# How a helical minibinder sat against an LprI domain

The starting design was an 86-residue minibinder that rested two of its helices, 1 and 4, against a largely helical surface. Its target was the lysozyme inhibitor LprI N-terminal domain-containing protein from Roseovarius aestuarii. All structures and mutation effects here came from calculation, and none was measured in the lab.

Target sequence: MLLEMDSSYMRQLRIPNFVICIFCAICLSGHARASNPDLQPLSEMLKGEVEIATWYEVFKRCSALHIAMQKDTRNLGLSEADEAKIRKRYQKDISLWREQTGKISVKAKSKDSEEQISQSIFELSETYLKLFEQNRSEMGKSLNGLAAEDFTYCLQLQSRW

Starting binder: MLTEKEIIKIFLAVFAQRAFKFMDESYEDDKKKVIKLLKSDSEKDIKEGFKLLLKLFKALYKDTGNEKNEDYYYDVKAFKRYIFGE

The binder's N-terminal loop and helix 1 followed the target helix containing A148 to S159. Helix 4 lay across target D82, K85, I86 and R89 and reached toward target M69, L76 and the loop around K141. Each round mutated the current lead, meaning the best design up to that point.

## The two contact helices

Round 1 combined I7N/R81K/Y82D. Binder I7 had rested on target A148 and T152, while R81 lay against target L76 and L78 and hydrogen-bonded to the backbone of L76 and G77. Binder Y82 had nestled among target M69, L76, S142 and L143, with hydrogen bonds to D72 and the M69 backbone.

The combination was predicted to weaken binding greatly. In a shifted pose, N7 hydrogen-bonded to target T152 and K81 still met both leucines, but D82 touched only target L76. Replacing a well-surrounded aromatic ring with a short, charged group was probably costly, though this round did not isolate that mutation.

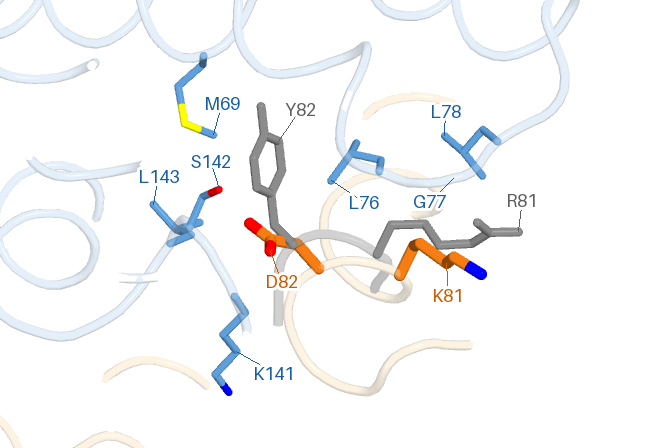
Y82D and R81K, with old side chains in gray, new ones in orange and target residues, including M69, L76, L78 and L143, in blue. Only one of the repeated predictions is pictured each time, with dashes for its possible hydrogen bonds; only those that persist from model to model count as bonds in the text.

Round 2 tried E4R, at a helix 1 glutamate that had formed a salt bridge with target K141. Predicted binding was essentially unchanged. R4 put a positive charge near that lysine, the pose moved, and binder I83 lost its backbone hydrogen bond to it. The salt bridge apparently mattered little, perhaps because water screened the charges.

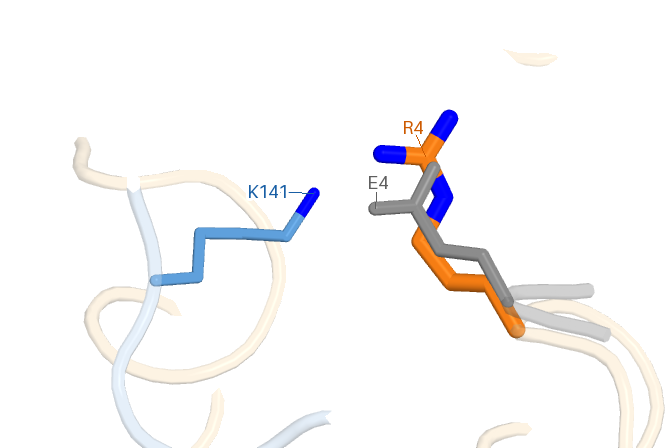
E4R beside target K141.

In round 3, Q17I changed a helix 1 residue with no consistent target contact. The variant was a poorer predicted binder. I17 found no partner either, and although the pose moved, the contacts did not explain the loss.

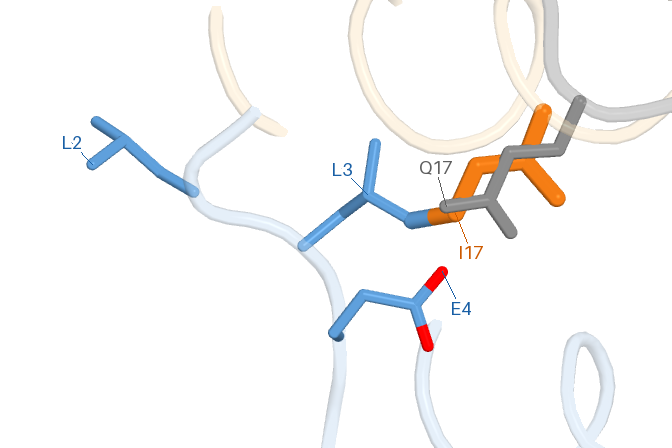
Q17I with the target's own L2, L3 and E4.

## The N-terminal loop and helix 4

Round 4 introduced L2V/E6A/K77I. Binder L2 had leaned on target E149 and T152, with a backbone hydrogen bond to E149. E6 had no regular partner, and K77 had made a salt bridge with target D82. Together the mutations were predicted to weaken binding. V2 still touched target E149 but lacked the hydrogen bond, A6 stayed unengaged, and I77 met target L78 and I86. A looser N-terminal attachment was one possible cause.

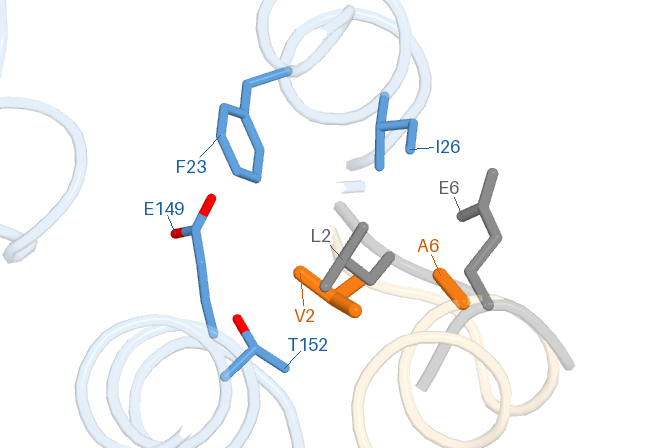
L2V and E6A with target F23, I26, E149 and T152.

Round 5 brought M1S/F79W/R81F. Binder M1 had touched target G145, F79 had met target F151, and R81 had bonded to the target backbone at L76 and G77. This was a poorer predicted binder than the current lead. S1 made no lasting contact, W79 lay against target L155 instead, and F81 kept only the contacts with target L76 and L78. Helix 1 contacts changed too, suggesting that the new rings were accommodated by moving the whole binder.

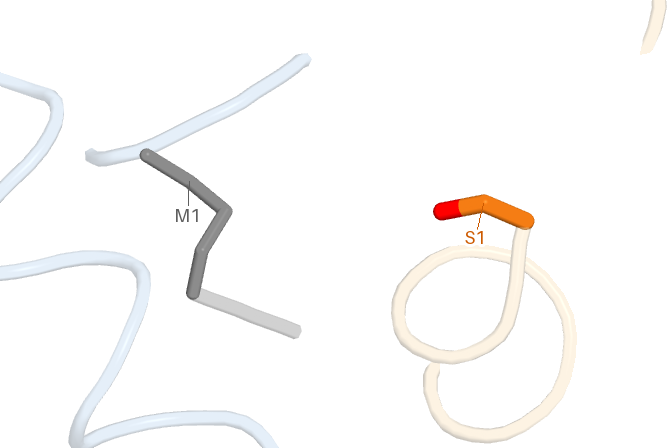
M1S, with the old binder overlaid on the new pose and no target residue near enough to draw.

Round 6 tested R81K alone, replacing the arginine that lay on target L76 and L78 and bonded to the nearby backbone. The mutation was predicted to strengthen binding, and the variant became the current lead. K81 kept both leucine contacts without the hydrogen bonds. Those bonds thus appeared dispensable, and a slimmer, flexible side chain may have let the binder settle better. R81K by itself was therefore unlikely to explain round 1. The pose also shifted, so later rounds began from somewhat different contacts.

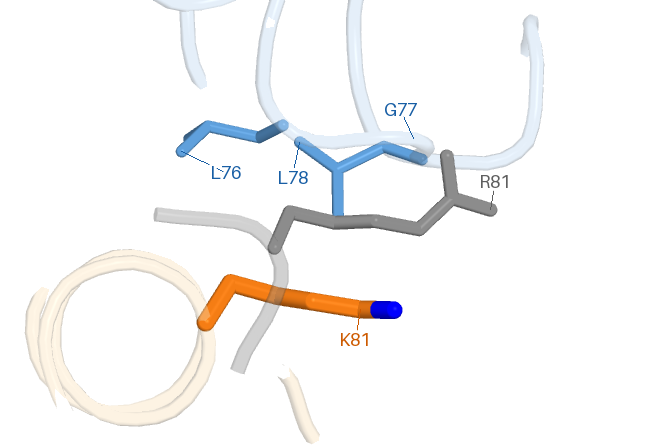
R81K with target L76, G77 and L78.

## Helix 1 and its surroundings

In round 7, I10V shortened a side chain that had contacted target L13 and T152. Binding was predicted to weaken. V10 met target T152 and Q156, while binder L2 lost its hydrogen bond to target E149 and F11 left target F151. Removing one methyl group seemed enough to reseat the helix.

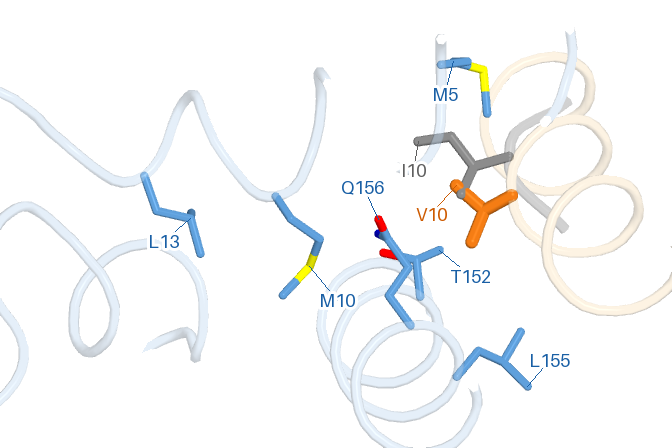
I10V with target residues including L13, T152, L155 and Q156.

Round 8 made L2E/I7Y/I35D. Binder L2 had held target E149, I7 had touched target A148 and E149, and I35 in helix 2 had met the target's own L2. The result was a poorer predicted binder. Neither new acidic residue kept a contact, although Y7 retained the old partners and added target I26. A glutamate near target E149 may have been repelled, but any of the three mutations could have contributed.

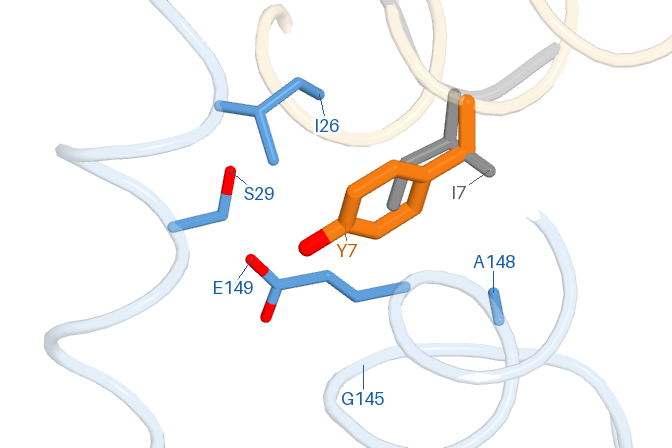
I7Y with target I26, A148 and E149 among the residues drawn, and the old binder overlaid on the new pose.

Round 9 tested M1T/A16W/D75E. Binder M1 had rested on target G145 and L146, and A16 had grazed target L3. D75 had formed a salt bridge with target R89 while lying near the like-charged target D93. The set was predicted to weaken binding. T1 made a backbone-to-backbone hydrogen bond with target G30, W16 found no partner, and E75 kept the salt bridge without the close approach to D93. Lost methionine packing or an unused tryptophan might have outweighed any electrostatic relief.

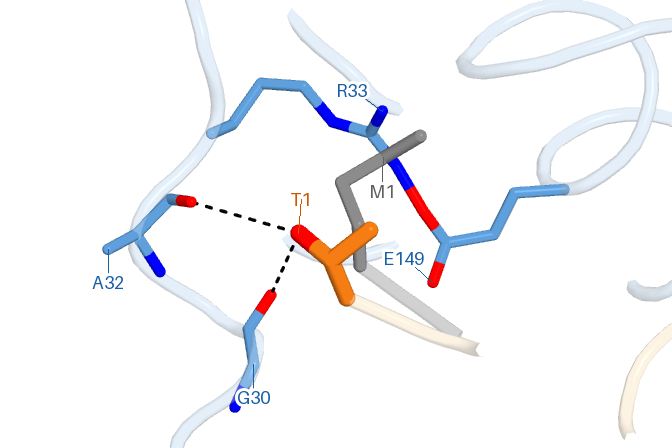
M1T with target G30, A32, R33 and E149, and the old binder overlaid on the new pose.

Round 10 combined E6I/F11Y/Y72L. Binder F11 had sat against target F151, T152 and L155, whereas E6 and Y72 had only brushed target L13 and R89, respectively. A poorer predicted binder emerged. I6 reached target F23, L72 made no regular contact, and Y11 merely skimmed target L155. The added hydroxyl plausibly suited that mostly nonpolar patch badly, though F11Y was not tested alone.

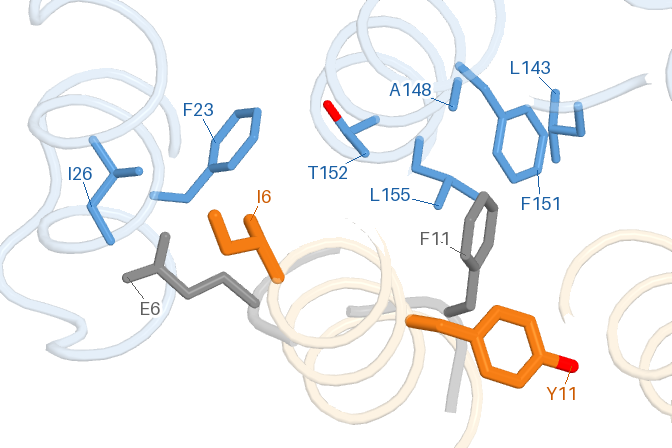
F11Y and E6I with target residues including F23, F151, T152 and L155.

In round 11 the mutations were E6R/I10V/Q17L. Binder E6 had grazed target L13, I10 had met target L13 and T152, and Q17 had touched target L3 in the current lead. These changes were predicted to weaken binding. R6 made only glancing contacts around target T152, V10 moved to target L155 and Q156, and L17 was unengaged. Binder L2 also let go of target E149. This echoed round 7, hinting that valine at position 10 unsettled the N-terminal loop.

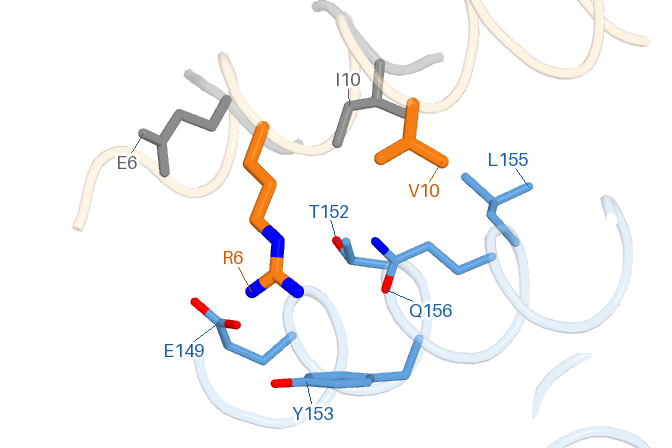
I10V and E6R with target E149, T152, Y153, L155 and Q156, and the old binder overlaid on the new pose.

## Helix 4 and the patch around target E149

Round 12 applied L2E/D71G/I83L. Binder L2 had bonded to target E149, and I83 to target K141, both through the backbone. D71 had a backbone hydrogen bond and packing contact with target R89, plus a salt bridge to target K92. The variant was a poorer predicted binder. G71 and L83 kept their backbone bonds, but the salt bridge vanished and E2 disengaged, as in round 8. Glycine may also have destabilized helix 4.

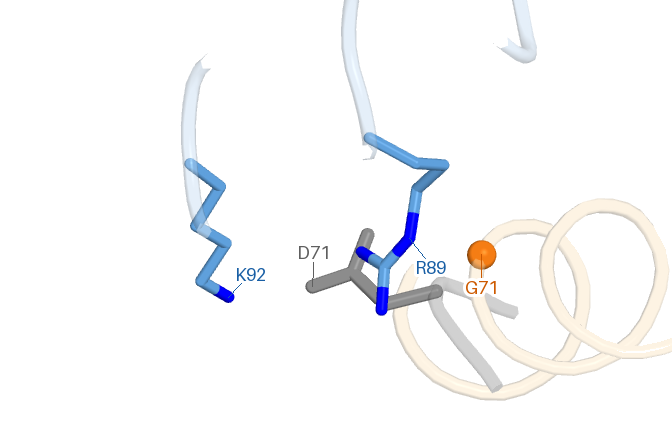
D71G with target R89 and K92.

Round 13 tried E6D/E70A/Y72F, at positions that had lightly touched target L13, K85 and R89, respectively. Predicted binding weakened. D6 and A70 had no lasting partners, and F72 still grazed target R89. Such small contact changes explained little, though removing a negative charge near target K85 might have mattered.

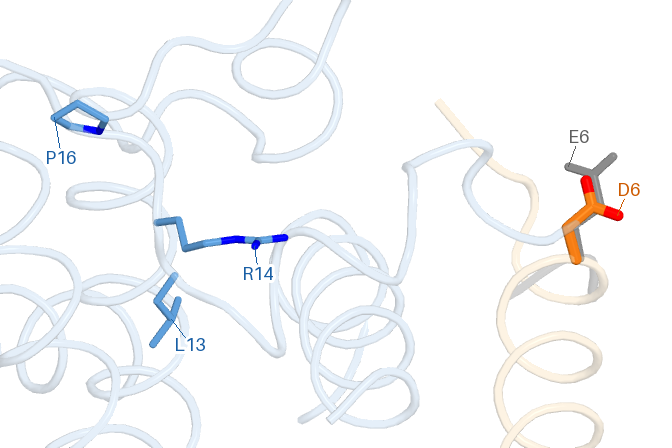
E6D with target L13, R14 and P16.

In round 14, L2F enlarged the residue that had lain against target E149 and hydrogen-bonded to it. This single mutation was predicted to weaken binding. F2 spread across target E149, T152 and Y153 but lost the hydrogen bond. Binder I7 also left target A148 and E149, and F11 left target F151. The ring apparently gained its contacts at its neighbors' expense.

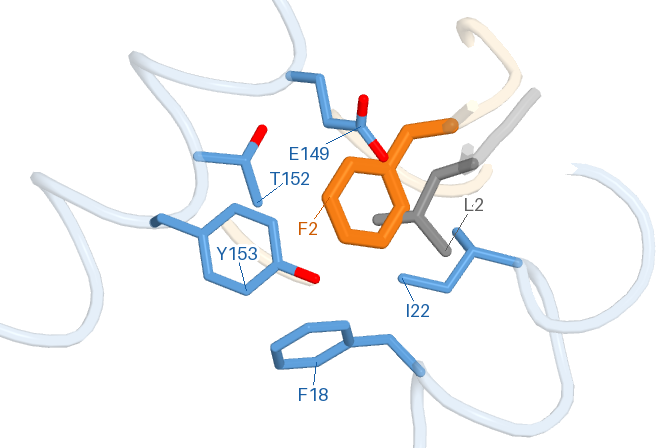
L2F with target F18, I22, E149, T152 and Y153, and the old binder overlaid on the new pose.

Round 15 combined I7N/K77L/I83Q. Binder I7 had rested on target A148 and E149, K77 had paired with target D82, and I83 had offered only a backbone hydrogen bond to target K141. The variant was a better predicted binder and became the current lead, carrying all three mutations alongside R81K.

N7 kept target A148 and hydrogen-bonded to T152, while L77 gave up the salt bridge and lay against target D82 and I86. Q83 retained the backbone bond and added hydrogen bonds to target K141 and the L143 backbone. Amides with nearby polar partners, together with the leucine packing, probably helped, but no single mutation could be credited. I7N had also been present in round 1, which left Y82D the main suspect there.

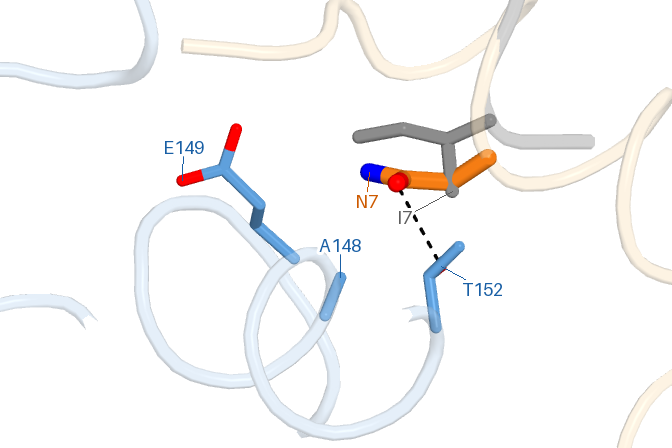
I7N with target A148, E149 and T152, and the old binder overlaid on the new pose.

Round 16 tested Y72R, at a tyrosine that had only brushed target R89. Predicted binding stayed about level, and the current lead was kept. R72 had no regular contact, and in the shifted pose binder R18 no longer sat close to target R89. Position 72 seemed peripheral to the interface.

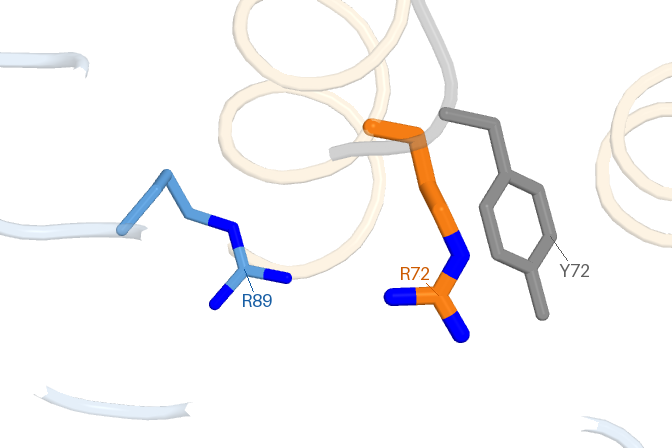
Y72R beside target R89.

## The interface as a whole

The best design was the round 15 variant, I7N/K77L/R81K/I83Q relative to the start. It was a better predicted binder than the starting design, and its interface was modelled with confidence.

Final binder: MLTEKENIKIFLAVFAQRAFKFMDESYEDDKKKVIKLLKSDSEKDIKEGFKLLLKLFKALYKDTGNEKNEDYYYDVLAFKKYQFGE

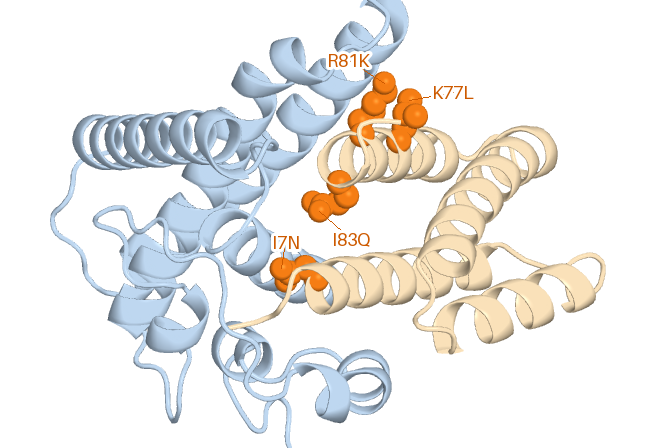
The whole final complex, with the target in pale blue, the binder in pale orange and side chains that differ from the start as orange spheres.

Along the target helix from A148 to Q156, the predictions favored closely fitted hydrophobic side chains on the binder: leucine at 2, isoleucine at 10 and, less directly, phenylalanine at 11. Every replacement of L2 came with loss of its backbone hydrogen bond to target E149. Glutamine was preferred to isoleucine at 17, for no evident reason.

On helix 4, the favored models kept Y82 among target M69, L76 and L143, and acidic D71 and D75 opposite target K92 and R89. Lysine was preferred to arginine at 81. Hydrogen-bonding amides at 7 and 83 and leucine at 77 were favored as a set, while positions 4 and 72 tolerated arginine.

The predictions argued directly against phenylalanine at 2 and valine at 10. From combined mutations only, they also cautioned against glutamate at 2, tyrosine at 11, glycine at 71 and, above all, aspartate in place of the binder's Y82.